# Substitutions in an antibody Fv against a DUF4351 domain-containing protein

The target was a DUF4351 domain-containing protein from Poribacteria bacterium.

Target sequence: MRESKFYQRQMEKAARETTLKNTLTVLNRKFPAEAVNALTSEMQNIDDLQRLEQLLIAAAEARNLDTFTQMLHESEPVGRQQAAN

Starting Fv, numbered sequentially along each chain: VH: DVQLQESGPSLVKPSQTLSLTCSVTGDSITRNSWSWIRKFPGNRLEYMGYVSYRGRTYYNPSLKSRISITRDTSKNQYYLDLNSVTTEDTATYYCANGGLAYWGQGTLVTVSA VL: DIVLTQSPATLSVTPGNSVSLSCRASQSVSKLLHWYQQKSHESPRLLIKYTTIRLSGIPSRFRGRGRGTRFRLSINSVETEDFGMYFCQQIYRFPYTFGGGTKLEIK

In silico complex, binder last:
């Protein structure tokens, strides 16, 4: 049986909720809870699963919360973007 | 501890490119984001842009295509290039980490004919 | 760009008294606001991150509060080393703009 569009949407919703929960778990493990709480409402507004998965990776990699906060906002930069070596 | 040091010219003529180097010690530049900030006469601060720890660059739209931020991981340095400068680009230029907890000493760059 | 308006521009105070510095944002920045001190001939010094979190080594007389569009930095019992410029910065939306500053000076 193939999955319906309704079932696909429910699976994606659950995946987004789990990915967000895991991201917050990682952040709270590494950084003060009051600082992480300042970011929580913004993160709860993210609907794109791929973006949330990228933020989970960013949370694991970041050495400070400010680095993660910059990654949270990177989807709106203006100007030229290129990898620096 | 992490230390940052700006270097470069203190005087640049209009229409030229302003080029600055930030030398980082005490951490690898691949482990943080790195910023350029400037302070104009009259105490106005402007966030110019940054290079992320993954190497992507983000520039203040007020600078349009005039700004370039690059890094050299083998030298543990990152750079500012600002093209086509005018006297309005006269400012003290700071390098800083992405969290702005560590700043260089600042370097005054005067743009004058 | 999000505009941060600091007031007053200059605040004169006798050491030992307490002061409160204001930062107003043109749109909500949640709690994503930092405070800096800059003394003459020095680089800016980060005091408080995310509205309320003092960095290590910052005296407890410095306290931040606010959310959304209205923020304050309080300094209880001002000491002589506290005089200088104070800047707020939002980190909600790039570019991460700064306020125009408040000069804290001896009365």
């Amino acid at each position: 049986m193939r999955e319906s569009k309704f079932y696909q949407r429910q699976m994606e919703k659950a995946a987004r909720e789990t990915t967000l929960k895991n991201t917050l778990t990682v952040l709270n493990r590494k950084f003060p809870a009051e600082a992480v709480n300042a970011l929580t409402s913004e993160m709860q507004n993210i609907d794109d699963l791929q973006r949330l998965e990228q933020l989970l990776i960013a949370a694991a990699e970041a050495r400070n919360l400010d680095t993660f906060t910059q990654m949270l906002h990177e989807s709106e930069p203006v100007g030229r973007q290129q990898a620096a070596n | 501890d992490v230390q940052l040091q700006e270097s470069g010219p203190s005087l640049v003529k209009p229409s030229q490119t302003l080029s600055l180097t930030c030398s980082v010690t005490g951490d690898s530049i691949t482990r943080n984001s790195w910023s350029w900030i400037r302070k104009f006469p009259g105490n106005r601060l402007e966030y110019m842009g940054y290079v992320s720890y993954r190497g992507r660059t983000y520039y203040n739209p007020s600078l349009k295509s005039r700004i370039s931020i690059t890094r050299d991981t083998s030298k543990n340095q990152y750079y500012l290039d600002l093209n086509s400068v005018t006297t309005e680009d006269t400012a003290t230029y700071y390098c800083a980490n992405g969290g702005l907890a560590y700043w260089g000493q600042g370097t005054l760059v005067t743009v004058s004919a | 760009d999000i505009v941060l308006t600091q007031s007053p521009a200059t605040l004169s105070v006798t050491p030992g008294n307490s002061v409160s510095l204001s930062c107003r944002a043109s749109q909500s920045v949640s709690k994503l606001l930092h405070w800096y001190q800059q003394k003459s001939h020095e680089s800016p010094r980060l005091l408080i991150k995310y509205t309320t979190i003092r960095l290590s080594g910052i005296p407890s007389r410095f306290r931040g509060r606010g959310r959304g569009t209205r923020f304050r930095l309080s300094i209880n019992s001002v000491e002589t080393e506290d005089f200088g410029m104070y800047f707020c910065q939002q980190i909600y939306r790039f570019p991460y703009t700064f306020g125009g500053g408040t000069k804290l000076e001896i009365k």

Every structure and binding outcome here was computed by prediction, and none was measured.

## Light-chain Y50I

We began with Y50I in light-chain CDR-L2, where the tyrosine lay against target A35 and L65 and hydrogen-bonded to D66 and T69. Computed binding went down sharply, and no reliable complex emerged. Isoleucine kept the hydrophobicity, so the ring's reach or its hydroxyl probably mattered.

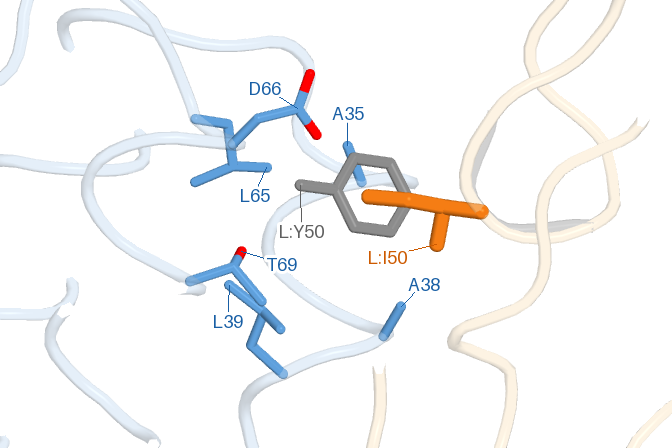
Light-chain Y50I overlaid on the earlier pose near target A35, L65, D66 and T69, with the old side chain gray, the new one orange and target residues blue. These views use one predicted model apiece and draw its polar contacts as dashes; only those that persist from model to model count as bonds in the text.

## Heavy-chain Y53K

Next came Y53K in heavy-chain CDR-H2. This tyrosine hydrogen-bonded to target E61 and rested on T67 and M71. The design ranked far worse, with its placement uncertain. Lysine might have paired with E61, but presumably could not replace the ring's broad surface.

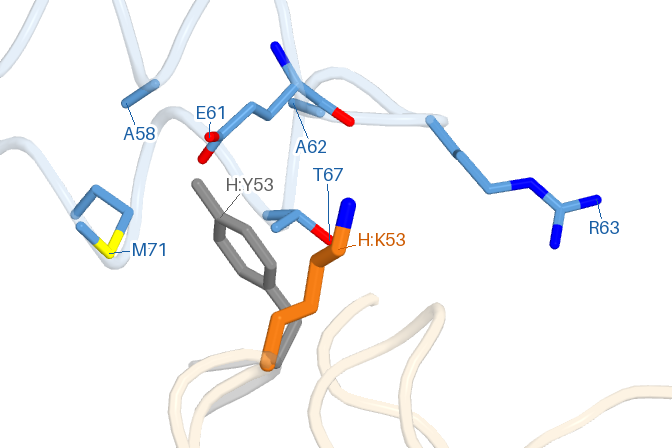
Heavy-chain Y53K overlaid on the earlier pose, near target E61, T67 and M71.

## Light-chain K49E and I91L

This design combined light-chain K49E and I91L. Framework K49 formed a salt bridge with target D66, while the backbone of I91 hydrogen-bonded to H73. The predicted effect was strongly negative, leaving no trustworthy pose. Glutamate could have repelled D66, although we could not separate the two substitutions.

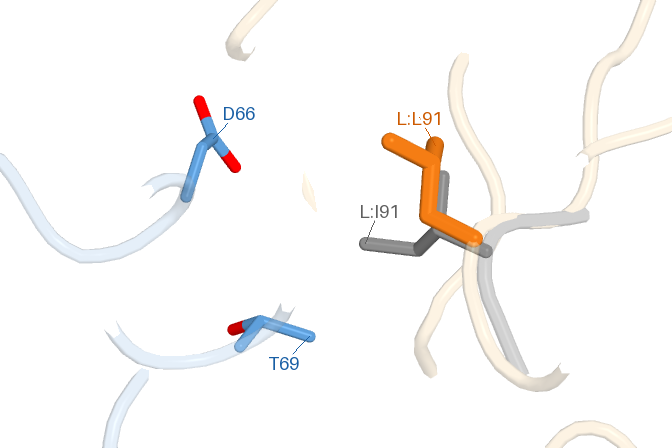
Light-chain I91L overlaid on the earlier pose, near target D66 and T69.

## Heavy-chain Y53R

Y53R returned to the heavy-chain tyrosine that touched target E61, T67 and M71. It was predicted to be very damaging, and the binder could not be placed with confidence. Even arginine's flat charged group was apparently no substitute for the ring.

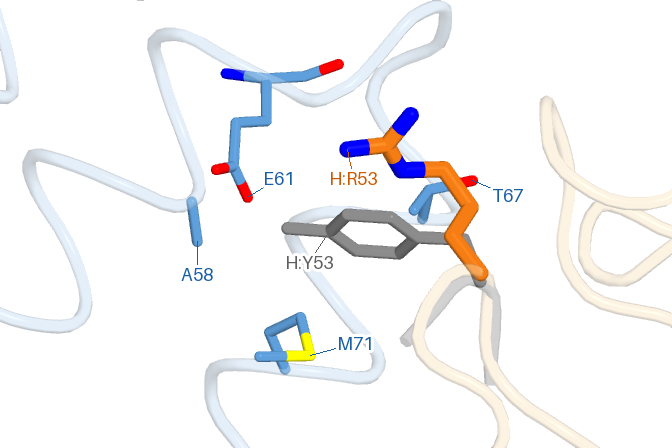
Heavy-chain Y53R overlaid on the earlier pose, near target E61, T67 and M71.

## Light-chain K49T

Light-chain K49T changed only the lysine paired with target D66. The result was a much poorer predicted binder, without a dependable pose. Threonine is short and neutral, which suggested that the starting interface needed lysine's reach or charge.

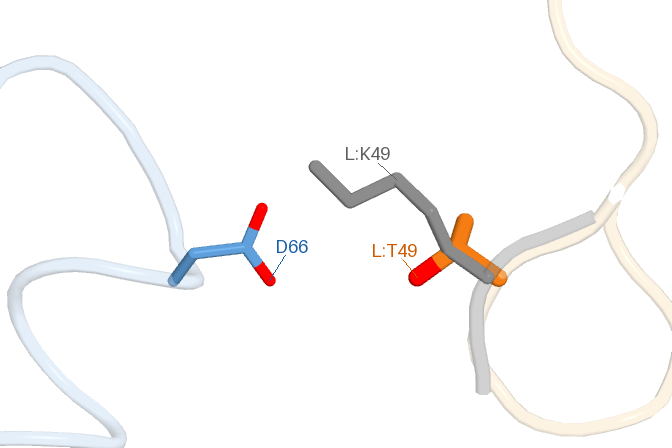
Light-chain K49T overlaid on the earlier pose, beside target D66.

## Heavy-chain N32D

In heavy-chain CDR-H1, N32D replaced an asparagine that only grazed target N64 and T67. Computed binding went up, and this became the working design. D32 hydrogen-bonded to both residues, probably because a carboxylate is a stronger acceptor than an amide of similar shape.

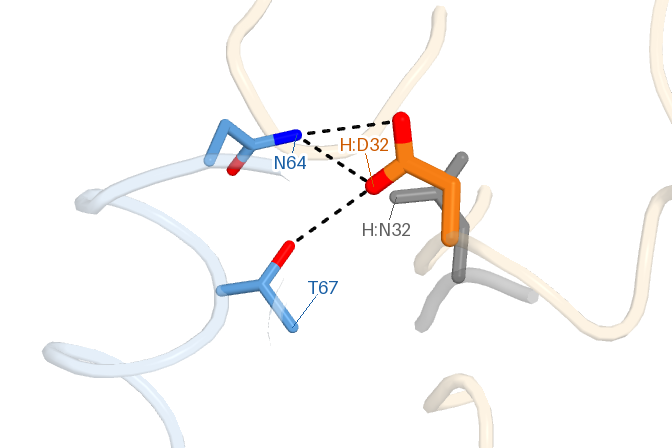
Heavy-chain N32D with target N64 and T67.

## Light-chain Y92S

Y92S removed a ring from light-chain CDR-L3, at a residue whose backbone hydrogen-bonded to target H73. It was predicted to be tolerated, ranking about level, and was not kept. Serine preserved that bond and light-chain Y96 gained one to H73, so the ring at 92 seemed dispensable.

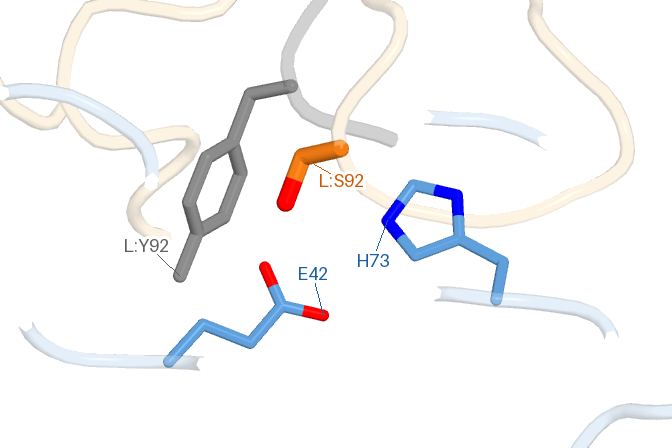
Light-chain Y92S with target E42 and H73.

## Light-chain S30T

S30T added a methyl group to a light-chain CDR-L1 serine that hydrogen-bonded to the backbone of target A38. Computed binding hardly moved, so we kept serine. Threonine leaned on target E42 instead, apparently an even trade.

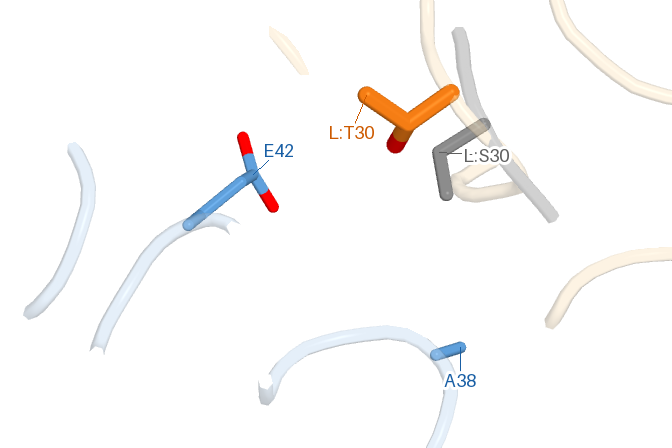
Light-chain S30T with target A38 and E42.

## Heavy-chain Y53R and R54S

Here heavy-chain Y53R came with R54S. Both original residues touched target M71 and E61, R54 through a salt bridge to the latter, and Y53 also covered T67. The pair ranked worse than the working design.

R53 took over the salt bridge, but S54 made no lasting contact, and heavy-chain D32 lost its bond to target N64. Keeping the charge pair probably could not make up for the packing lost on T67 and M71.

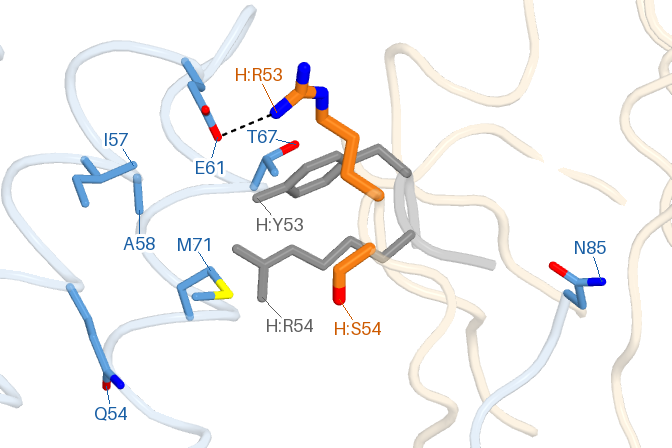
Heavy-chain Y53R and R54S near target E61, T67 and M71.

## Heavy-chain S33N and Y58R

Heavy-chain S33N and Y58R changed a serine hydrogen-bonded to target Q70 and a tyrosine that bonded to and lay against E74. The predicted effect was positive, and both entered the working design.

N33 kept the Q70 bond and added packing on T67, whereas R58 merely brushed H73 and E74. Light-chain Y50 also gained contacts with target L65 and D66. The larger N33 may have filled space better, but neither substitution was tested alone.

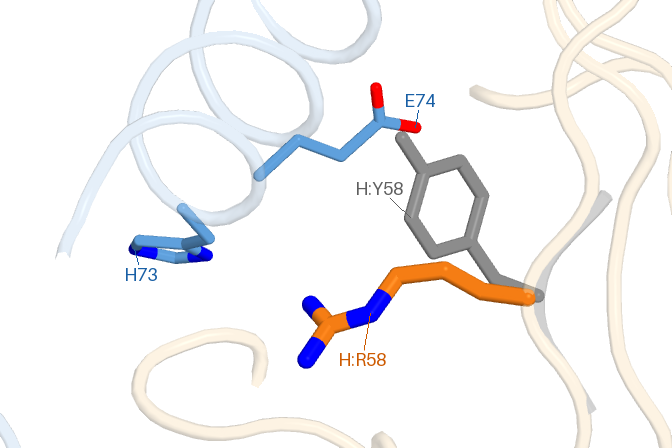
Heavy-chain Y58R with target H73 and E74.

## Light-chain Y96E

Y96E put an acid in light-chain CDR-L3, where the tyrosine pressed against target Q70 and hydrogen-bonded to H73. This gave a better predicted binder, which we carried forward.

E96 still lay against Q70 and now hydrogen-bonded to it, plausibly because a carboxylate suits the glutamine's amide. Heavy-chain Y47 also bonded to Q70, and the heavy-chain G99 backbone to N64. Some contacts vanished, including the salt bridge from light-chain K49 to D66, which was evidently not essential in this setting.

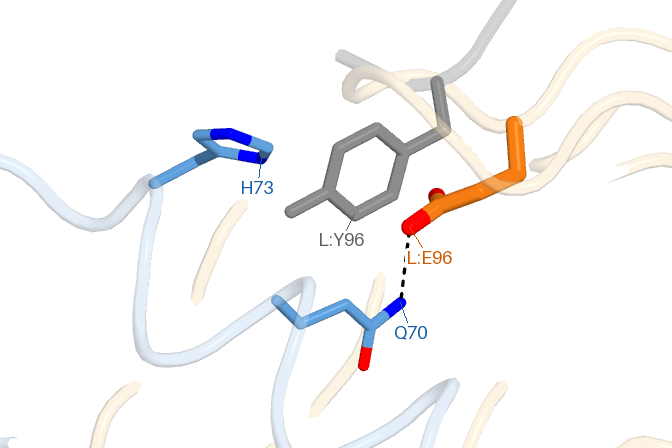
Light-chain Y96E with target Q70 and H73.

## Heavy-chain D27N

D27N neutralized the heavy-chain CDR-H1 aspartate that formed a salt bridge with target R63. Computed binding went down steeply, and no convincing pose remained. The charge was likely important, perhaps because it also offset heavy-chain R31, which sat close to R63.

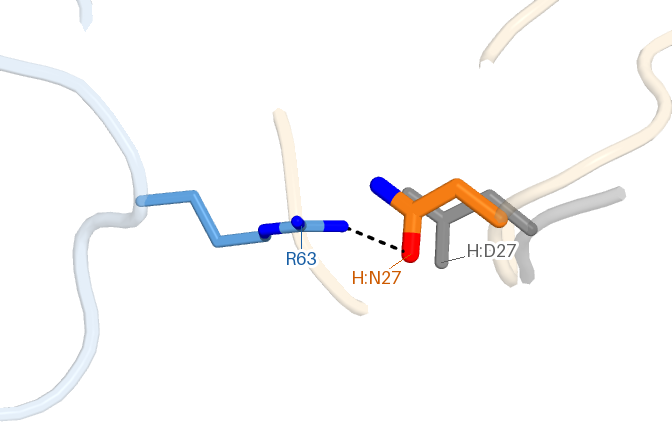
Heavy-chain D27N overlaid on the earlier pose, beside target R63.

## Heavy-chain Y50N

The heavy chain had its own Y50, lying against target Q70 and hydrogen-bonded to E74, and we tried Y50N. It ranked far worse. Asparagine bonded to Q70 but no longer reached E74, and the bonds from heavy-chain Y47 and G99 disappeared. The ring may have supported that surrounding network.

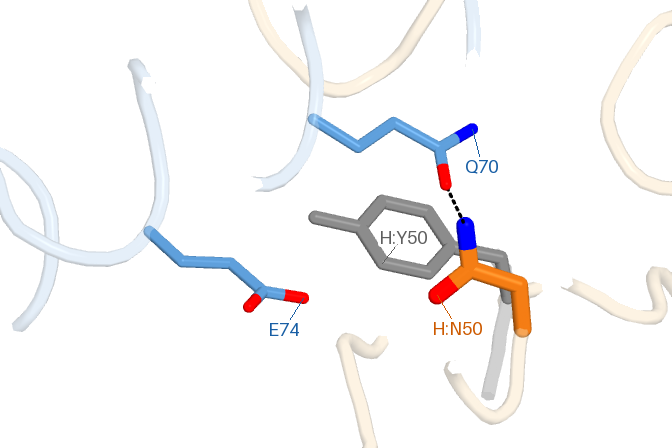
Heavy-chain Y50N with target Q70 and E74.

## Light-chain T52F

T52F enlarged a light-chain CDR-L2 residue that scarcely contacted target E34. The predicted effect was markedly negative. Phenylalanine settled against E34, but the pose shifted. Heavy-chain R56 gained a salt bridge to E74, while light-chain K31 lost its own to E34 and light-chain I53 left P32. The ring was probably too bulky for this polar spot.

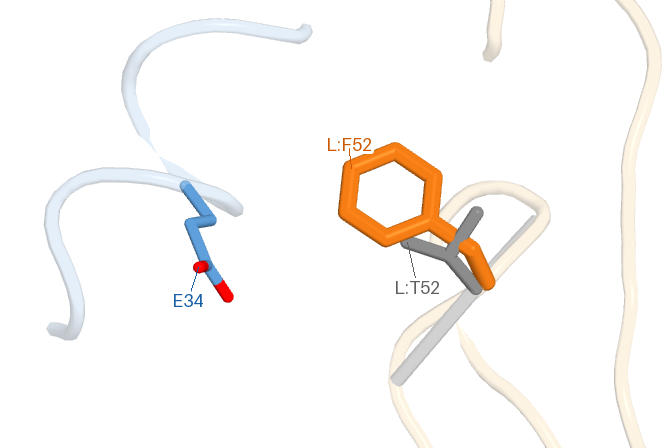
Light-chain T52F beside target E34, with the old binder overlaid on the new pose.

## Heavy-chain D32N

D32N restored the original heavy-chain asparagine in place of the aspartate bonded to target N64 and T67. The reversal was predicted to be severely damaging, and the pose became unreliable. This supported the view that the carboxylate anchored the loop.

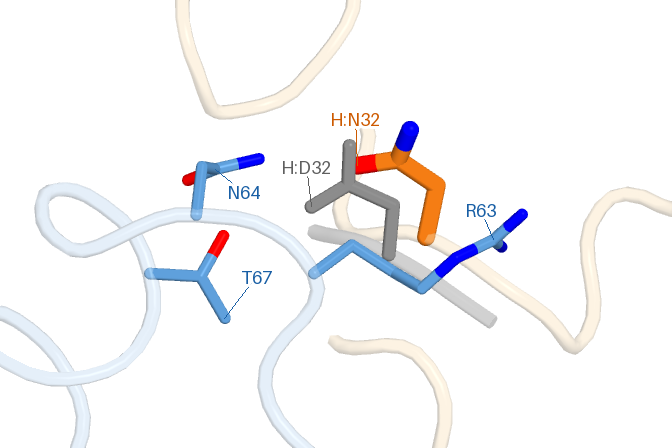
Heavy-chain D32N overlaid on the earlier pose, near target R63, N64 and T67.

## Heavy-chain Y50K

Heavy-chain Y50K offered a long, basic replacement for the tyrosine touching target Q70 and E74. It made a far poorer predicted binder. Lysine touched and bonded to Q70 but missed E74, the pose moved, and the heavy-chain Y47 and G99 bonds were again lost. As with asparagine, bonding to Q70 apparently could not compensate for the missing tyrosine.

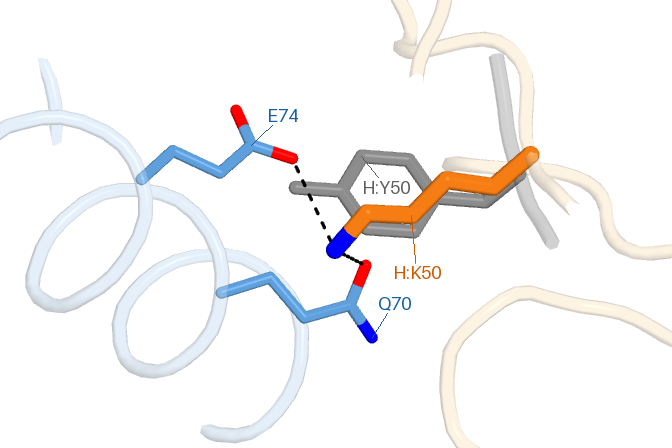
Heavy-chain Y50K with target Q70 and E74.

## Heavy-chain L100F

In heavy-chain CDR-H3, L100F replaced a leucine with no consistent target contact. It was predicted to be advantageous and joined the working design. Phenylalanine reached target D66 and lay against it, probably filling space that leucine had left open.

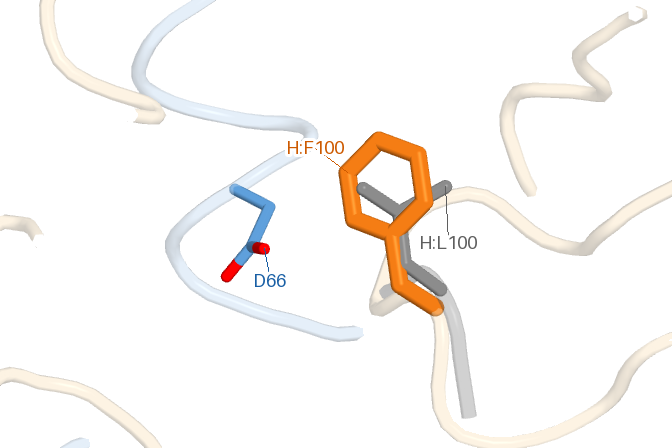
Heavy-chain L100F with target D66.

## The resulting design and the target's preferences

The best design carried heavy-chain N32D, S33N, Y58R and L100F, with light-chain Y96E. It ranked far better than the start and had a confidently predicted interface.

Its sequence was: VH: DVQLQESGPSLVKPSQTLSLTCSVTGDSITRDNWSWIRKFPGNRLEYMGYVSYRGRTRYNPSLKSRISITRDTSKNQYYLDLNSVTTEDTATYYCANGGFAYWGQGTLVTVSA VL: DIVLTQSPATLSVTPGNSVSLSCRASQSVSKLLHWYQQKSHESPRLLIKYTTIRLSGIPSRFRGRGRGTRFRLSINSVETEDFGMYFCQQIYRFPETFGGGTKLEIK

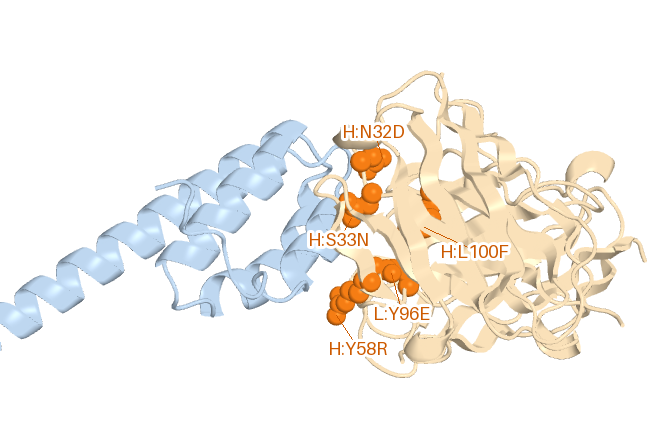
The whole final complex, with the target pale blue, the binder pale orange and side chains differing from the start as orange spheres.

The predictions favored aromatic side chains along the target's helical surface: heavy-chain Y53 at E61, T67 and M71, heavy-chain Y50 at Q70 and E74, heavy-chain F100 at D66, and light-chain Y50 at A35, L65 and D66. They also favored well-placed acids, with heavy-chain D27 facing R63, heavy-chain D32 facing N64 and T67, and light-chain E96 facing Q70.

Light-chain positions 30 and 92 accepted the small polar replacements tried. The predictions argued against replacing the tyrosines at heavy-chain 50 and 53 or light-chain 50, neutralizing heavy-chain D27 or D32, and adding bulk at light-chain 52. They also favored keeping light-chain K49, although it was varied only before its salt bridge disappeared.